Reshaping a nanobody against a tail assembly chaperone

The target is a tail assembly chaperone E/41/14-like protein from Actinomycetes, possibly a single domain of it. The binder is a nanobody of 117 residues.

Target sequence: MLTLKITGDNGFDDEVTAKPRHVLLFERVSGIPFSQLEDGISMANLYQLGHLVMKMTHPDVTPMKLSEFEETFDVLPVGGEQEPDPGHAGA

Starting nanobody: EVQLVESGGGLVQPGGSLTLSCAASGFTFSKRIMAWYRQAPGKKRELVAFINTGGFKGYMDSVKGRFTISRDNAKNSVYLQMNSLRAEDTAVYYCAAKLINDRAWSWGQGTLVTVSS

Predicted structure:
Amino acid sequence: MLTLKITGDNGFDDEVTAKPRHVLLFERVSGIPFSQLEDGISMANLYQLGHLVMKMTHPDVTPMKLSEFEETFDVLPVGGEQEPDPGHAGA
Amino acid sequence: EVQLVESGGGLVQPGGSLTLSCAASGFTFSKRIMAWYRQAPGKKRELVAFINTGGFKGYMDSVKGRFTISRDNAKNSVYLQMNSLRAEDTAVYYCAAKLINDRAWSWGQGTLVTVSS
């Protein structure tokens, strides 16, 4: 459901999707049921979720410590429909 | 063409409230992630809040519980309700819009919020 654009100081630059098993892990680590984020997720929890997703999907480039991940990666929320070919125009 | 026009900024005392609005045109509004960013003088532009196409919301930690983002797809508009304002919230606030596959946000011209006694 939630897609994250994640960029790292090490050159990582891709989009990752939080799958149900990532959401379960997030709930257990954070103590916050994901359904109770009706008022929205904090940026700290967003980075925590991004870190968990990255550890599961890209373990070879992801710091094991959350604090190190927060210092060296940017996490941006993205969503919506997939577009054809990347934007290459002079815009 | 993409246009984002912010309004609702102004001068307010600490503890006060403001509602920012952003009117969007030139794109399919319901297919965009919408966000508010802010930038204080000499500071990096920072994400304040986002709302994705399904209505999932996120906030920077210092504003969570005080600010509420919402969208009205029928009006092509996104809002930021700002309560319990503090001097540290003083900044130019920018409306932003993005497709999942775009690398960059589209930006409005910004609206100034000043929180001062």
């Amino acid at each position: 459901m939630l897609t994250l654009k994640i960029t790292g100081d090490n050159g990582f630059d891709d989009e990752v999707t939080a799958k149900p098993r990532h959401v379960l892990l997030f709930e257990r680590v954070s103590g916050i049921p994901f359904s109770q984020l009706e008022d929205g997720i904090s940026m700290a929890n967003l980075y925590q979720l991004g870190h968990l997703v990255m550890k599961m999907t890209h373990p070879d480039v992801t710091p094991m410590k959350l604090s190190e991940f927060e210092e060296t990666f940017d996490v941006l929320p993205v969503g919506g429909e997939q577009e054809p070919d990347p934007g290459h125009a002079g815009a | 063409e993409v246009q984002l026009v912010e309004s609702g900024g102004g001068l307010v005392q600490p503890g006060g409230s403001l509602t920012l609005s952003c009117a969007a045109s030139g794109f399919t509004f319901s297919k965009r992630i919408m966000a508010w960013y802010r930038q204080a003088p000499g500071k990096k532009r920072e994400l304040v809040a986002f709302i994705n196409t399904g209505g999932f919301k996120g906030y920077m930690d210092s504003v969570k519980g005080r600010f509420t983002i919402s969208r009205d797809n029928a009006k092509n508009s996104v809002y930021l309700q700002m309560n319990s304002l503090r001097a540290e919230d003083t900044a130019v606030y920018y409306c932003a819009a993005k497709l999942i596959n775009d690398r960059a946000w589209s930006w409005g011209q910004g609206t100034l919020v000043t929180v001062s006694s």

The site takes in target D39 to A44 and L46, in helix and loop, and a strand from L76 to G79 that runs into a loop at G80 and E81. Target L2, K5, T7 and D13 complete it.

All structures and effects on binding here are computed, and none has been tested by experiment. Each mutant is made from the template, the best design so far, and compared with it. Numbering is sequential along each chain and follows no antibody scheme. Changes are always in the nanobody, and contact partners are on the target.

What does L99D do in CDR3? The starting design has no reliable pose, so the partners of L99 are unknown.

Result: Predicted binding is improved, and this mutant becomes the template. It can now be placed on the target, but D99 makes no consistent contact, so the contacts do not explain the gain.

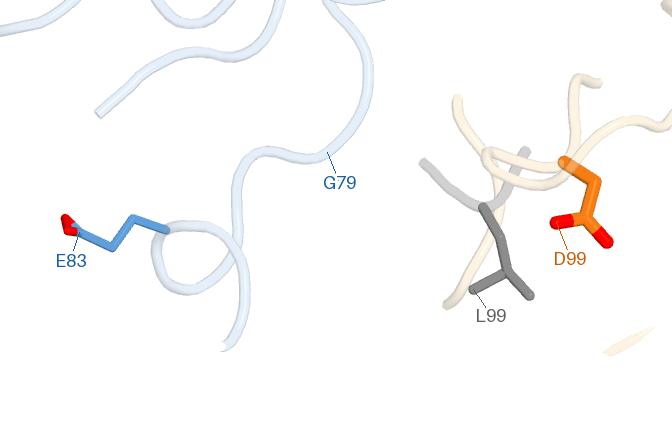
L99D is shown with target G79 and E83, with the old side chain gray, the new one orange and target residues blue. Dashes in these pictures mark polar contacts in a single prediction; the text follows the consensus of the predictions, so the two can differ.

G58 in CDR2 only grazes target I41. How does G58M fare?

Result: It ranks worse. The pose becomes uncertain, perhaps because methionine is too long for the space.

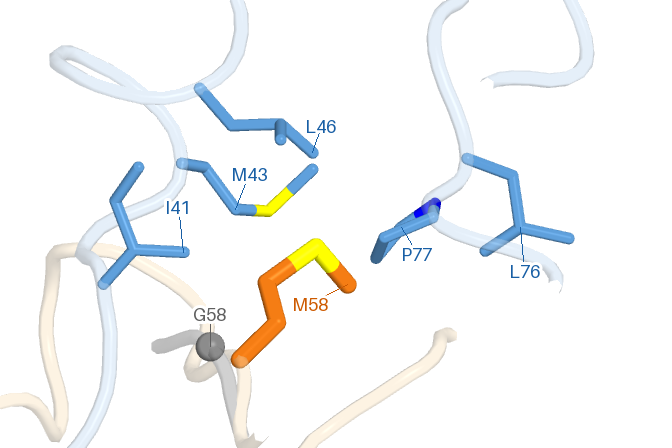
G58M is shown with target I41, M43 and L46.

F50 in CDR2 lies against target M43, L46, L76 and P77. What follows from F50A?

Result: Predicted affinity falls sharply, and no clear pose remains. This template seems to depend on the ring covering that hydrophobic patch.

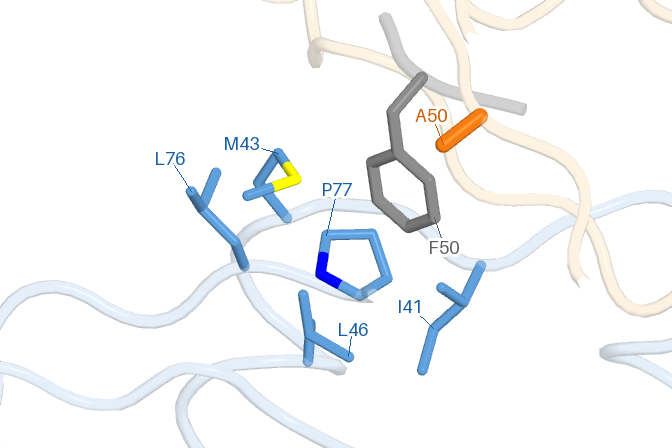
F50A is shown with target M43, L46, L76 and P77.

What do I33Q, Y59W and I100M do together? I33 in CDR1 brushes target P77 and V78, and I100 in CDR3 rests on V78. Y59 lies on target G40 and forms backbone-to-backbone hydrogen bonds with I41 and M43.

Result: Predicted binding is weaker. The mutant cannot be placed reliably, and no single change can be blamed.

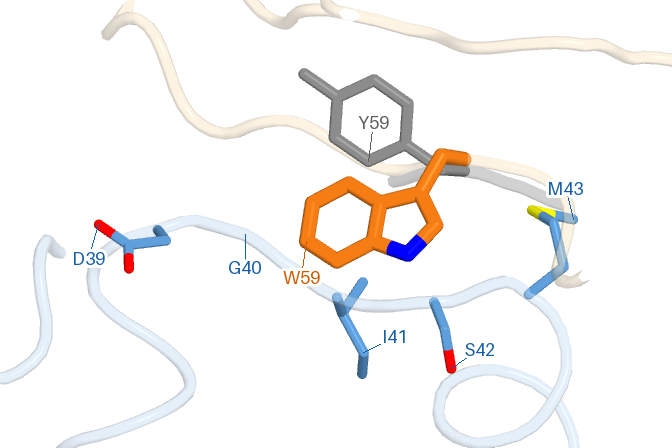
Y59W is shown with target G40, I41 and M43.

What about I33F, F50N and F56R? I33 lightly touches target P77 and V78, F50 covers the hydrophobic patch, and F56 in CDR2 sits against target L2, I41 and P77.

Result: The mutant is far inferior by the score and has no dependable pose. Replacing two rings with polar groups may cost hydrophobic packing, though the three effects cannot be separated.

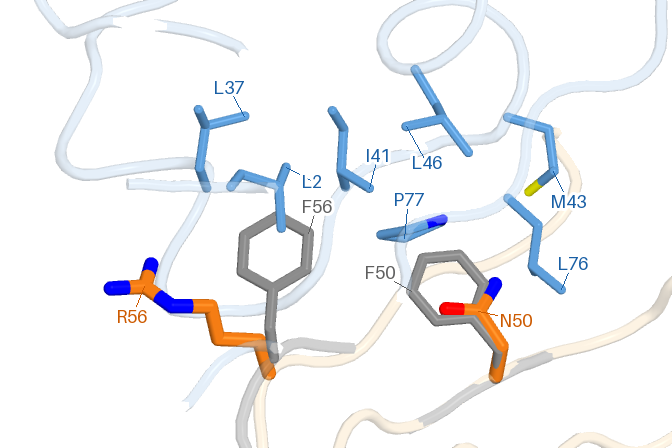
F56R and F50N are laid onto the template's pose, with target L2, I41, M43 and P77.

How does I33L fare alone, where isoleucine just reaches target P77 and V78?

Result: Predicted binding is reduced, and the pose is uncertain. Leucine differs only in branching, so this template may be sensitive to shape here.

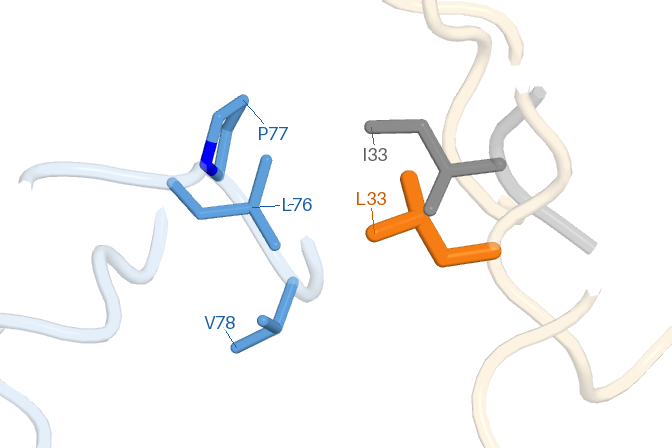
I33L is shown with target L76, P77 and V78.

What happens when F50G removes the side chain that meets target M43, L46, L76 and P77?

Result: The mutant ranks far worse, with no settled pose. As with alanine, the likely cause is the loss of packing that this template needs.

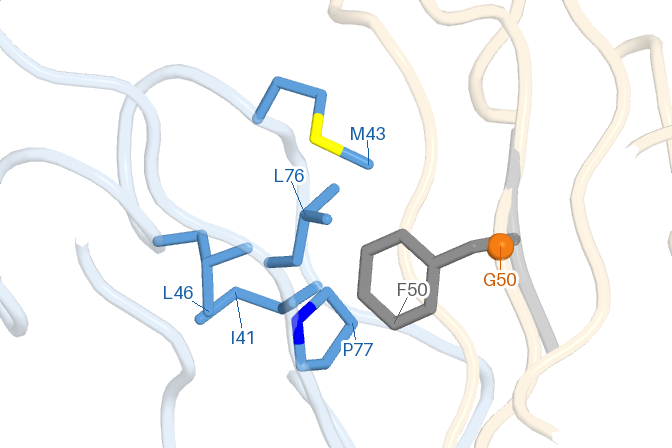
F50G is shown with target M43, L46, L76 and P77.

F50Y adds a hydroxyl to the ring facing those same target residues. What is the effect?

Result: Predicted binding is much weaker, and the nanobody has no clear placement. The hydroxyl may crowd the patch or be buried without a partner.

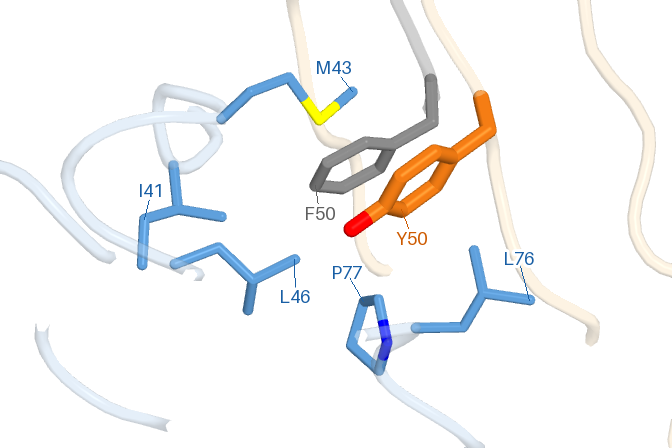
F50Y is shown with target M43, L46, L76 and P77.

What comes of T53N, G58D and Y59F, all in CDR2? T53 skims target G79 and G80, G58 grazes I41, and Y59 rests on G40 while bonding to the backbone of I41 and M43.

Result: Predicted affinity falls steeply, and no reliable pose emerges. A charge beside hydrophobic target I41 could be costly, but G58D is not tested alone.

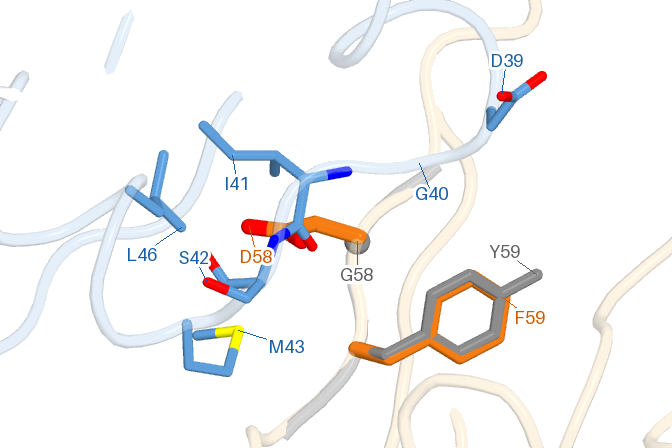
Y59F and G58D are laid onto the template's pose, with target G40, I41 and M43.

How do I33L, T53S and G58A fare together? The old contacts are all light: I33 with target P77 and V78, T53 with G79 and G80, and G58 with I41.

Result: Predicted binding is stronger, and all three changes enter the template. L33 presses on target L76 and P77, S53 has no lasting contact, and A58 brushes I41, M43 and L46. Nanobody N52 gains a hydrogen bond to the backbone of target P77, while F50 loses target L46. Since I33L alone ranks worse, the gain appears to need one or both of the other changes.

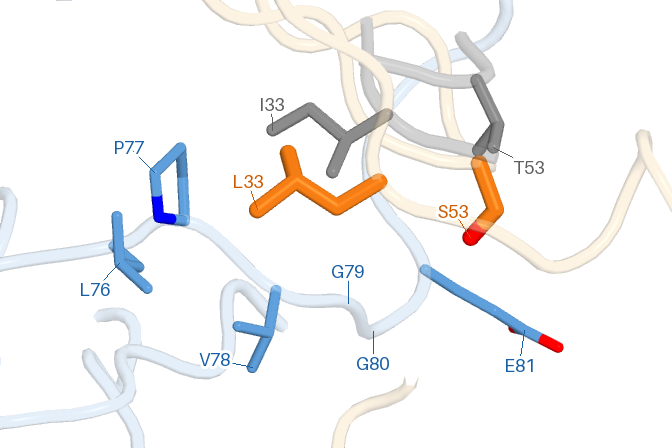
I33L and T53S are shown with target L76 to E81.

R103 in CDR3 makes only faint contact with target D13. What does R103N do?

Result: Predicted affinity rises, and the change is kept. N103 forms a hydrogen bond with target D13. The short amide may meet the carboxylate more readily than a long, flexible arginine, despite giving up the positive charge.

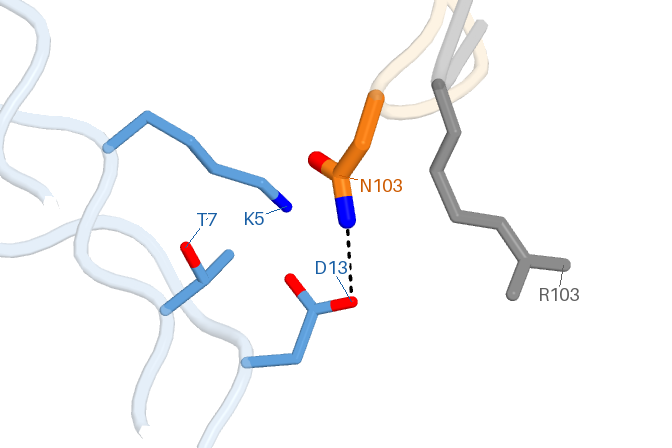
R103N is shown with target K5, T7 and D13.

F50 now lies against target M43, L76 and P77. What does F50A do in this template?

Result: The mutant is superior by the score and becomes the template. A50 has no consistent contact. Nanobody N52 gains packing on target V78 and framework D61 on target A44, while F56 loses target L46. The same change ranked far worse earlier, so the intervening changes seem to have made the ring dispensable, and removing it may let the neighbors settle closer.

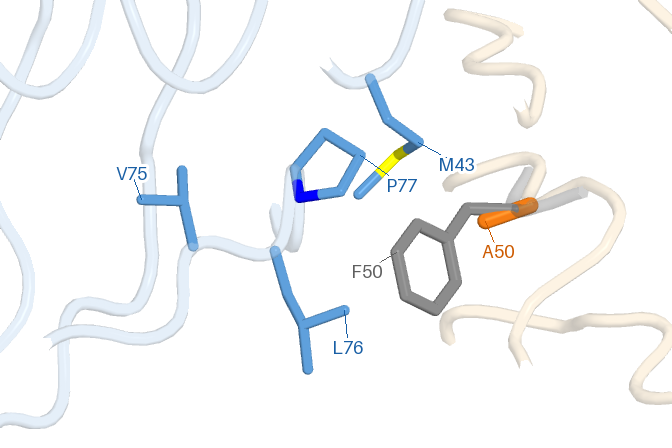
F50A is shown with target M43, V75, L76 and P77.

What does F56Y do, where the ring sits against target L2, I41 and P77?

Result: Predicted binding is greatly reduced. Y56 keeps target L2 and reaches F34, but leaves I41 and P77. The hydroxyl probably suits this nonpolar spot poorly and displaces the ring.

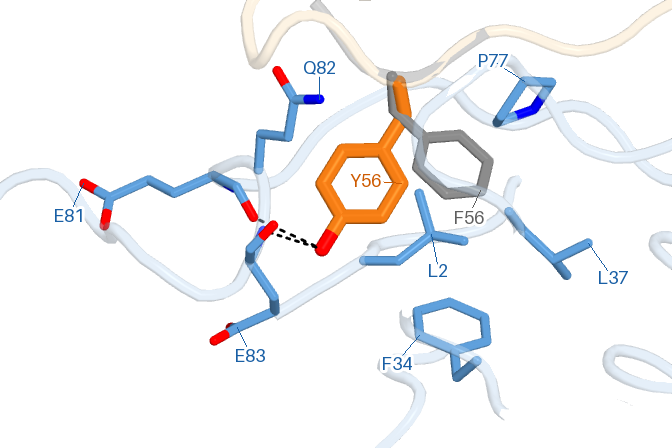
F56Y is shown with target L2, F34 and P77.

N52 in CDR2 bonds to the backbone of target P77 and rests on V78 and G79. How does N52H fare?

Result: It ranks far worse. H52 touches all three residues but lacks the hydrogen bond, and nanobody L33 and K98 both lose target V78. The ring apparently cannot reproduce the amide's geometry.

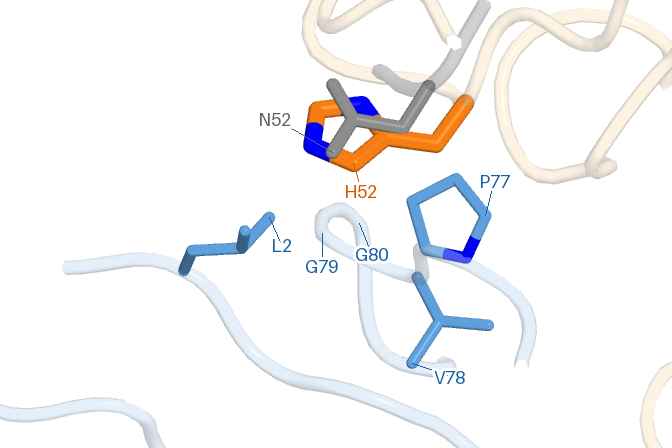
N52H is shown with target P77, V78 and G79.

What about N52R, replacing the same amide beside target P77, V78 and G79?

Result: Predicted affinity falls a long way. R52 lies against target L2, P77, V78 and G79, and bonds to the backbone of V78 instead of P77. Nanobody S53 gains a hydrogen bond to target E81, and D61 trades packing on A44 for a bond to the backbone of M43. The added contacts do not seem to make up for a compact amide bonded to P77.

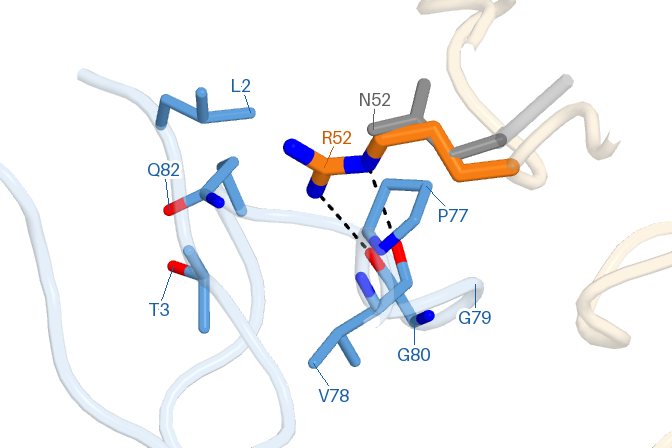
N52R is shown with target L2, P77, V78 and G79.

W105 in CDR3 leans on target L76. What follows from W105A?

Result: Predicted binding is far weaker. A105 has no stable contact, nanobody K98 loses target L76 and V78, and L33 loses V78. Nanobody I100 gains packing on target V78 and a backbone hydrogen bond to K5. The large ring probably both covers L76 and positions its neighbors.

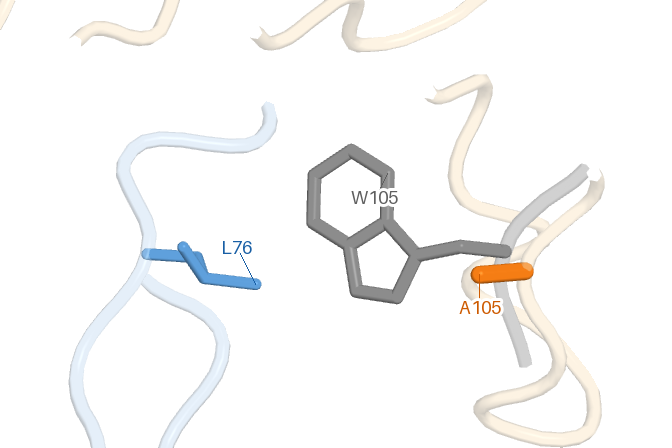
W105A is shown with target L76.

The best design carries I33L, F50A, T53S, G58A, L99D and R103N. It ranks far better than the start, and its interface is predicted with confidence.

Final nanobody: EVQLVESGGGLVQPGGSLTLSCAASGFTFSKRLMAWYRQAPGKKRELVAAINSGGFKAYMDSVKGRFTISRDNAKNSVYLQMNSLRAEDTAVYYCAAKDINDNAWSWGQGTLVTVSS

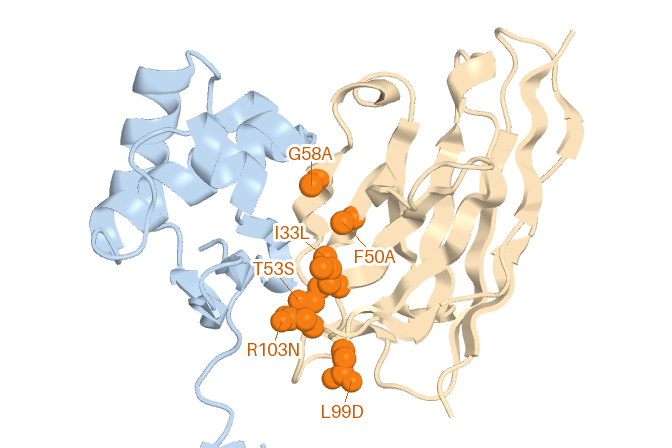
The final complex is shown with the target pale blue, the nanobody pale orange and the changed side chains as orange spheres.

The predictions favor a binder that covers target L76, P77 and V78, using L33, K98 and a large ring at W105, while F56 sets a nonpolar ring against target L2, I41 and P77. They favor short amides for two hydrogen bonds, N52 to the backbone of target P77 and N103 to target D13. In the modeled complex, nanobody K57 and Y59 pair their backbones with target I41, and Y59 also with M43. Framework L47, D61 and K64 add contacts along target I41 to A44.

The predictions disfavor tyrosine at nanobody position 56, histidine or arginine at 52, methionine at 58 and alanine at 105. Position 50 depends on context: phenylalanine is preferred in the early template, and alanine after the changes at 33, 53, 58 and 103. A change rejected once can therefore be worth retesting after its surroundings have changed.